A small alanine sits among larger leucine, isoleucine and valine side chains at the centre of the site considered here, a mostly helical surface with charged residues at its rim. The target is a STAS domain-containing protein from Streptomyces.

Target sequence: MNPEQPTAVVVLPDPLTRADVPRLCAELAAALTASPTAEASCDTSAVAHPDLTTIEAIARLSLTARRMGAPGLRLCNTPPELRALLDLVGLGKTLT

The starting design is a helical minibinder of 64 residues: SKKKKKKKEEEEEEEEEFIELLIEALEENGKTVTKAKRRNIKVLYEVRDEDSRKRFLEEKLAKN

Predicted structure:
């Protein structure tokens, strides 16, 4: 949230489809390539009804961030339902 | 049986792919994947339909 640090932000659309996931990962990778020291962030504010595809997208974005050399993916504006799903699988505290 | 949608081999393959993805994400984030975490990932897949997921979340977020 520090405006002084460069941030590569990917926004999850609503609706989010499985076809969107590769595009979102490519967007994050391109942003990190353009700004290698940026923090990787994913804005989840638009997700009204998180589902399996939401979790898949977050997992793949997190892997993309790690593979590009970022210290990980940070989630922004995570709604309570999405947080509960992330906590179930063990990603909640890591990403938020 | 009814909770496990063992209709087709395809559903089992999709479940395994989802589990493997989550395991990979956890490991890349420095987490050890325990039997409990693997079981929880499977539970998430099992409640993938909207009604089951909503009921699951209501139970987890409920105060009782």
């Amino acid at each position: 949230m520090n405006p002084e640090q460069p941030t590569a932000v990917v926004v999850l659309p609503d609706p989010l489809t499985r076809a969107d996931v590769p595009r979102l990962c490519a967007e994050l990778a391109a942003a990190l390539t353009a700004s290698p020291t940026a923090e990787a962030s994913c804005d989840t504010s638009a997700v009204a009804h998180p589902d399996l595809t939401t979790i898949e997208a977050i997992a793949r974005l997190s892997l993309t961030a790690r593979r590009m050399g970022a210290p990980g993916l940070r989630l922004c504006n995570t709604p309570p339902e999405l947080r509960a799903l992330l906590d179930l699988v063990g990603l909640g505290k890591t990403l938020t | 049986s009814k909770k496990k949608k063992k209709k087709k081999e395809e559903e089992e393959e999709e479940e395994e792919e989802f589990i493997e993805l989550l395991i990979e994400a956890l490991e890349e984030n420095g987490k050890t994947v325990t039997k409990a975490k693997r079981r929880n990932i499977k539970v998430l897949y099992e409640v993938r339909d909207e009604d089951s997921r909503k009921r699951f979340l209501e139970e987890k977020l409920a105060k009782n």

All structures are computed, and each change in binding reflects a model's assessment of the predicted interface rather than a measurement. Each trial mutates the best design so far, called the reference.

Trial 1 changes binder leucine 22 to phenylalanine, lysine 31 to glutamate and leucine 57 to valine. Leu22, in the first helix, touches target Ile55 and Val89; Lys31, in a loop, grazes target Gly90 and Thr94; Leu57, in the third helix, meets target Glu81 and Leu85. Predicted binding is better than that of the start, and the variant becomes the reference. Phe22 additionally reaches target Glu56, Ala59 and Leu91, Glu31 hydrogen-bonds to target Thr94, and Val57 lies against target Ala84 and Leu88. The ring may fill the hydrophobic centre more completely, although no mutation can be credited separately.

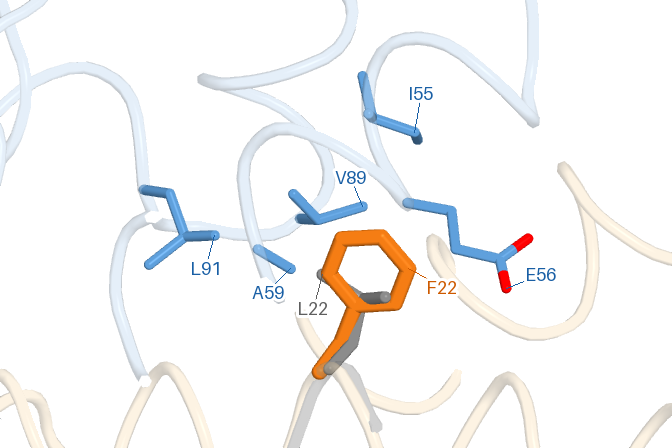
Leucine 22 to phenylalanine, with the old side chain gray, the new one orange, and target Ile55, Glu56, Ala59, Val89 and Leu91 blue. These views use one predicted model apiece and draw its polar contacts as dashes; the description keeps to bonds found in a majority of the models.

Trial 2 changes phenylalanine 18 to isoleucine, arginine 53 to tyrosine and valine 57 to methionine. Phe18 rests on target Leu52, which Arg53 brushes, and Val57 touches target Ala84 and Leu88. The variant is expected to bind far worse than the reference. It cannot be placed reliably on the target, so the cause is unresolved.

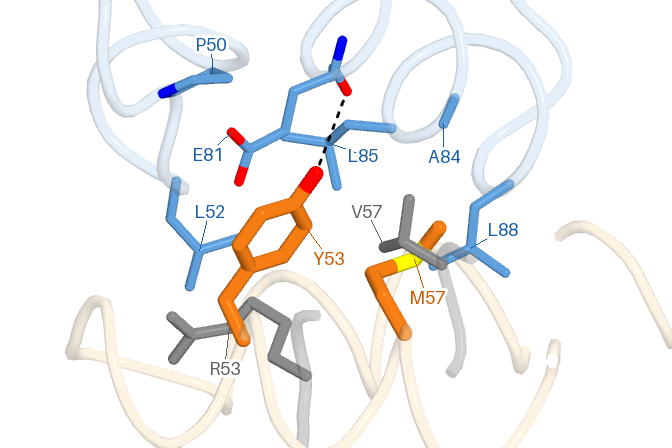
Valine 57 to methionine and arginine 53 to tyrosine, near target Leu52, Ala84, Leu85 and Leu88.

Trial 3 changes arginine 53 to valine, replacing a glancing contact with target Leu52. The modelled interaction keeps about the same strength, and the reference stands. Val53 only skims target Leu52 and Leu85, suggesting that this position contributes little here.

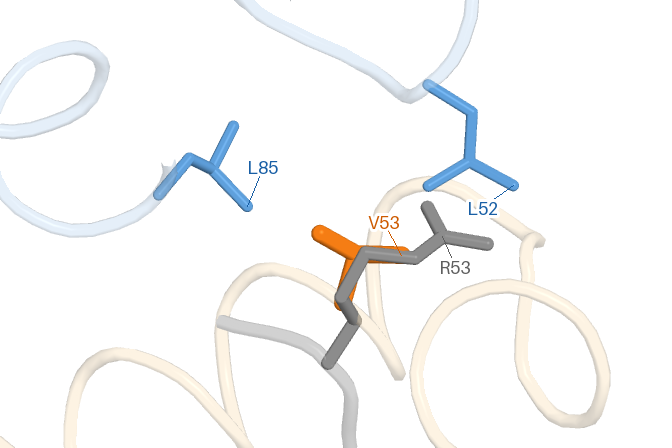
Arginine 53 to valine, beside target Leu52 and Leu85.

Trial 4 changes arginine 48 to glycine, at a loop position without persistent target contact. This binder is predicted to stick better and becomes the reference. Gly48 also stays clear, but binder Arg53 now meets target Asp51 and Leu85, and binder Lys54 forms a salt bridge with target Glu81. A more flexible loop may let the third helix settle.

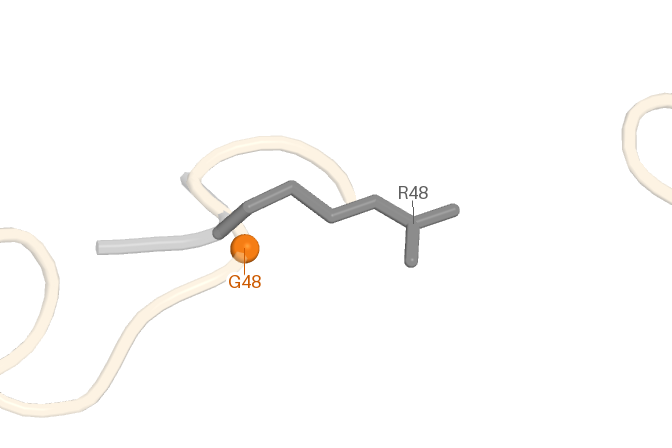
Arginine 48 to glycine, with no target residue near enough to draw.

Trial 5 changes leucine 21 to phenylalanine, arginine 53 to valine and lysine 54 to arginine. Leu21 lies against target Glu56, Ala59 and Arg60. Arg53 touches target Asp51 and Leu85 and hydrogen-bonds to the backbone of target Pro50, while Lys54 pairs with target Glu81. Computed binding is far worse than that of the reference. No dependable arrangement emerges to show which mutation is responsible.

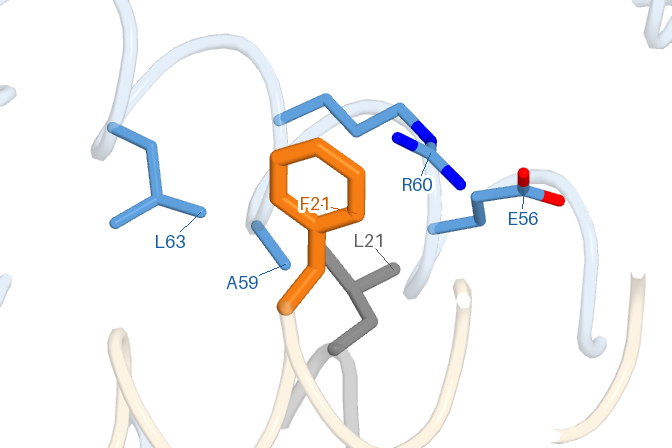
Leucine 21 to phenylalanine, with target Glu56, Ala59, Arg60 and Leu63.

Trial 6 changes isoleucine 19 to valine and lysine 60 to glutamate. Ile19 has no lasting target contact, and Lys60 touches target Leu88. With both in place, the binder is expected to bind better, and both are carried forward. Val19 remains off the interface and Glu60 still touches target Leu88, so the contacts leave the gain unexplained.

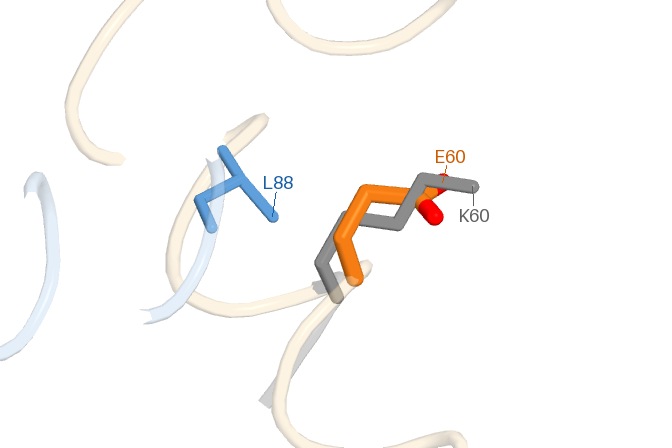
Lysine 60 to glutamate, beside target Leu88.

Trial 7 changes phenylalanine 22 to methionine, replacing the ring that spans target Ile55, Glu56, Ala59, Val89 and Leu91. The interaction roughly keeps its predicted strength, and the reference retains phenylalanine. Met22 reaches only target Ile55 and Ala59. A flexible hydrophobic chain may suffice, perhaps helped by new contacts elsewhere, such as binder Tyr45 against target Leu52.

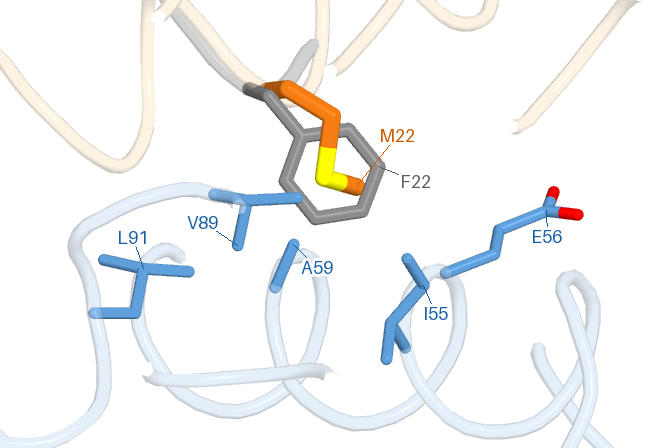
Phenylalanine 22 to methionine, among target Ile55, Glu56, Ala59, Val89 and Leu91.

Trial 8 changes asparagine 40 to isoleucine and leucine 44 to methionine in the second helix. Both original residues touch target Leu88, and Asn40 hydrogen-bonds to its backbone. The variant is predicted to stick far worse than the reference. Its placement is uncertain; isoleucine's side chain cannot supply that hydrogen bond, but methionine may also contribute to the loss.

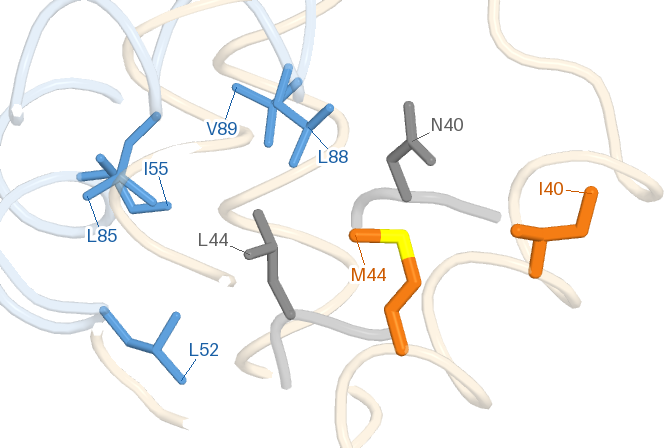
Asparagine 40 to isoleucine and leucine 44 to methionine, overlaid on the reference pose near target Leu52, Leu88 and Val89.

Trial 9 changes lysine 37 to tryptophan, where the second helix touches target Gly90. Predicted binding falls far below that of the reference. Trp37 meets target Val89 instead, and binder Phe22 loses target Glu56. The rigid ring may fit poorly, though these modest shifts hardly explain so large a loss.

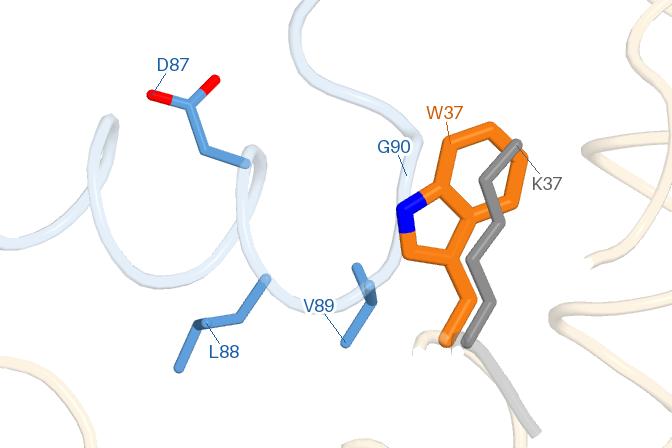
Lysine 37 to tryptophan, with target Asp87, Leu88, Val89 and Gly90.

Trial 10 changes only leucine 21 to phenylalanine, at its contact with target Glu56, Ala59 and Arg60. The binder is expected to bind far worse. Phe21 misses target Ala59, and neighbouring Phe22 loses target Ala59 and Leu91. The extra bulk probably displaces the first helix, which could also account for trial 5.

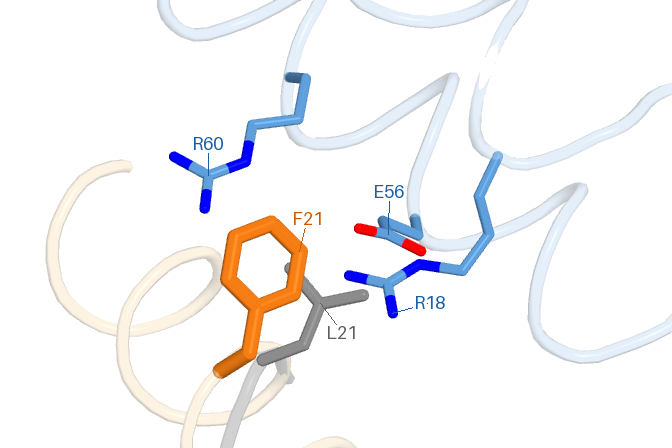
Leucine 21 to phenylalanine, with the old binder overlaid on the new pose beside target Arg18, Glu56 and Arg60.

Trial 11 combines leucine 21 to phenylalanine with alanine 25 to valine. Ala25 touches target Leu63 and shares target Ala59 with Leu21, a helical turn away. The modelled interaction loses much strength against the reference. Phe21 retains only target Arg60, while Val25 meets target Ala59 and Arg60. Enlarging the neighbour apparently fails to compensate for the ring.

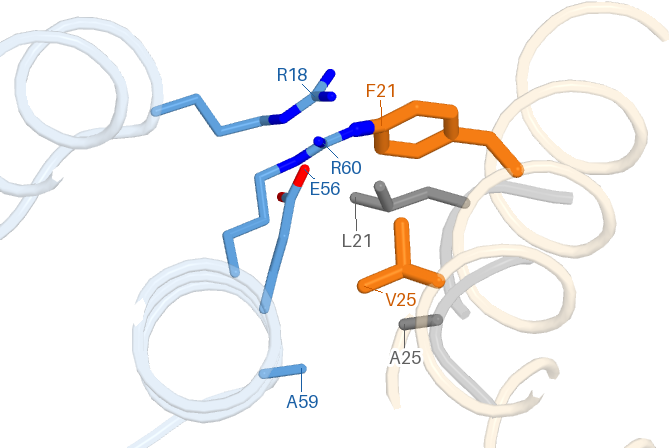
Leucine 21 to phenylalanine and alanine 25 to valine, with the old binder overlaid on the new pose near target Glu56, Ala59 and Arg60.

Trial 12 changes leucine 61 to alanine, shortening a third-helix side chain that touches target Ala84. This binder is predicted to stick about as well as the reference, which is retained. Ala61 makes no regular contact, so this peripheral packing seems dispensable.

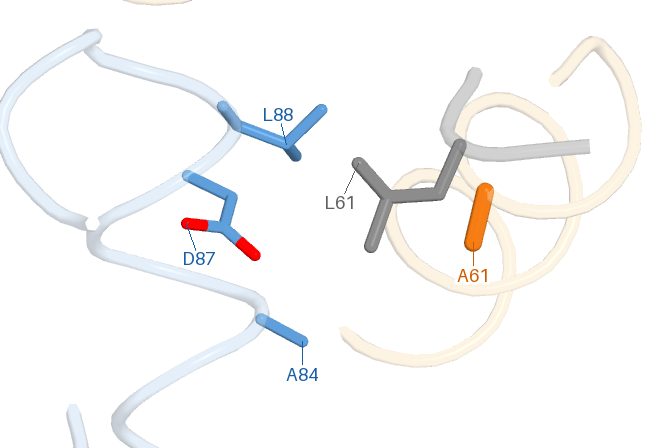
Leucine 61 to alanine, near target Ala84, Asp87 and Leu88.

Trial 13 changes asparagine 29 to leucine in the first helix. Asn29 hydrogen-bonds to target Ser62 and Arg66 and touches target Thr94. Computed binding is far worse than that of the reference. Leu29 contacts target Ala59, Ser62, Leu63, Arg66 and Thr94, with a backbone hydrogen bond to that arginine. Broader packing apparently cannot replace the amide's polar bonds.

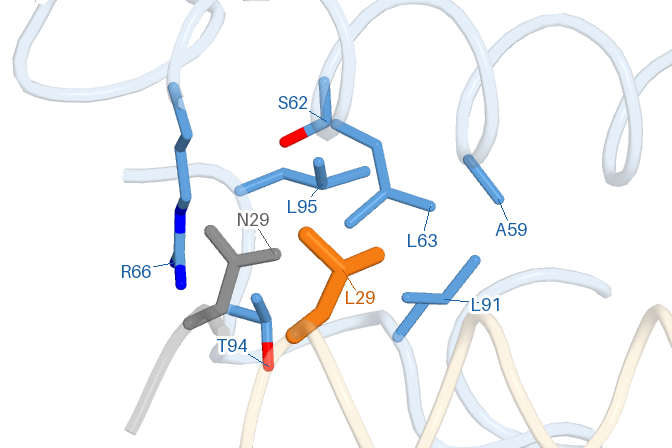
Asparagine 29 to leucine, among target Ser62, Leu63, Arg66 and Thr94.

Trial 14 changes leucine 21 to phenylalanine, leucine 26 to isoleucine and phenylalanine 56 to methionine. Leu21 covers target Glu56, Ala59 and Arg60, Leu26 touches target Gly90 and Leu91, and Phe56 rests on target Leu88. The variant is expected to bind far worse. Phe21 trades target Glu56 for Leu63, Ile26 keeps only target Leu91, and Met56 scarcely reaches target Leu88. Given trial 10, Phe21 alone could explain the loss.

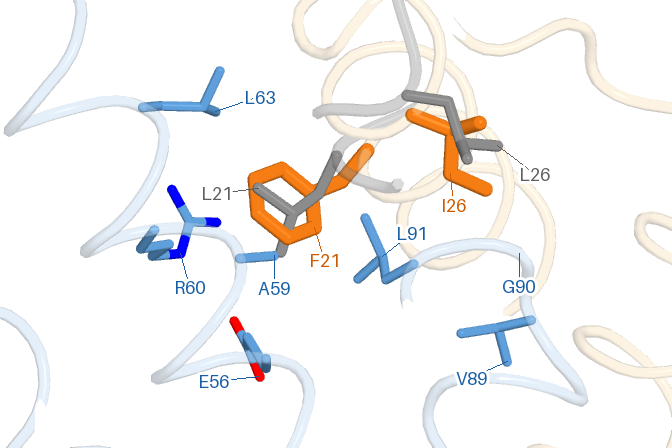
Leucine 21 to phenylalanine and leucine 26 to isoleucine, with target Ala59, Arg60, Leu63, Gly90 and Leu91.

Trial 15 changes glutamate 24 to arginine, glutamate 31 to tyrosine and asparagine 40 to leucine. Glu24 touches target Leu63, while Glu31 and Asn40 hydrogen-bond to target Thr94 and the target Leu88 backbone, respectively. The predicted interaction is much weaker than that of the reference. No reliable pose is found, so lost hydrogen bonds are only a possible cause.

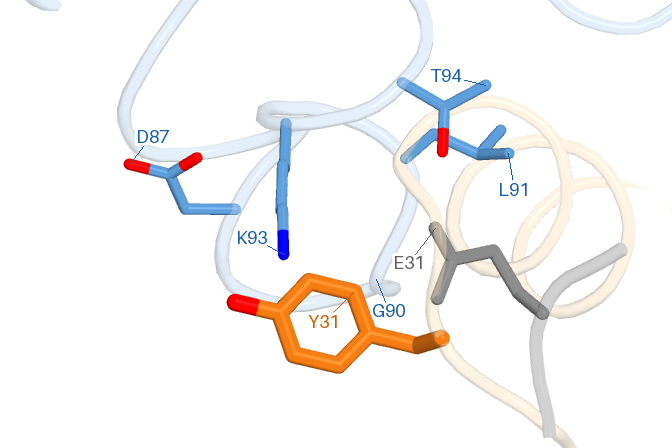
Glutamate 31 to tyrosine, overlaid on the reference pose near target Gly90, Lys93 and Thr94.

Trial 16 changes glutamate 28 to histidine, asparagine 40 to leucine and arginine 53 to aspartate. Glu28 touches target Leu63 and makes a backbone hydrogen bond with target Arg66; Asn40 bonds to target Leu88; Arg53 meets target Asp51 and Leu85. This binder is predicted to stick far worse. Its position is unresolved, but losing the amide or placing an acid near target Asp51 could each be costly.

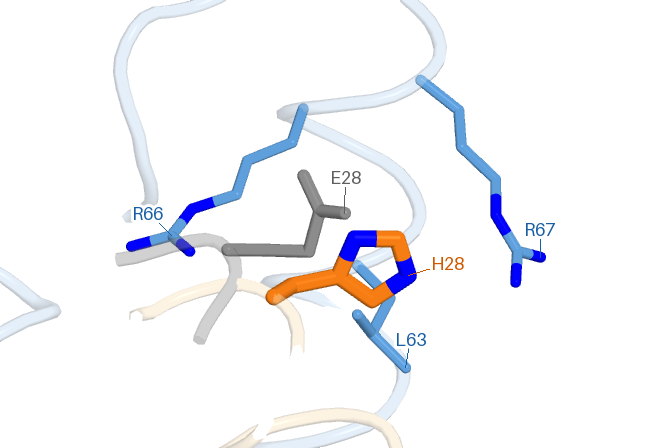
Glutamate 28 to histidine, beside target Leu63, Arg66 and Arg67.

The best design overall comes from trial 6, with a confidently modelled interface and far better predicted binding than the start. It carries Val19, Phe22, Glu31, Gly48, Val57 and Glu60.

Final sequence: SKKKKKKKEEEEEEEEEFVELFIEALEENGETVTKAKRRNIKVLYEVGDEDSRKRFVEEELAKN

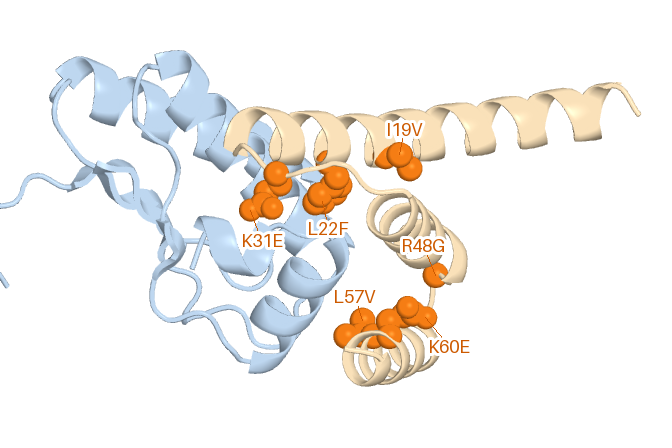
The whole final complex, with the target pale blue, the binder pale orange and side chains that differ from the start as orange spheres.

The predictions favor a binder whose first helix fits closely around target Ala59, with leucine at 21, alanine at 25 and a large hydrophobic residue, phenylalanine or methionine, at 22. Polar binder residues border this patch: Asn29 bonds to target Ser62 and Arg66, Glu31 to target Thr94, and Asn40 to the backbone of target Leu88, although only Asn29 is tested alone. Binder Leu44, Phe56 and Val57 give target Leu88 a hydrophobic cover, glycine is favored in the loop at 48, and position 61 tolerates shortening.

The predictions disfavor phenylalanine at binder position 21, tryptophan at 37 and leucine at 29. Hydrophobic replacements for Asn40 also look best avoided, though that evidence comes only from combined mutations.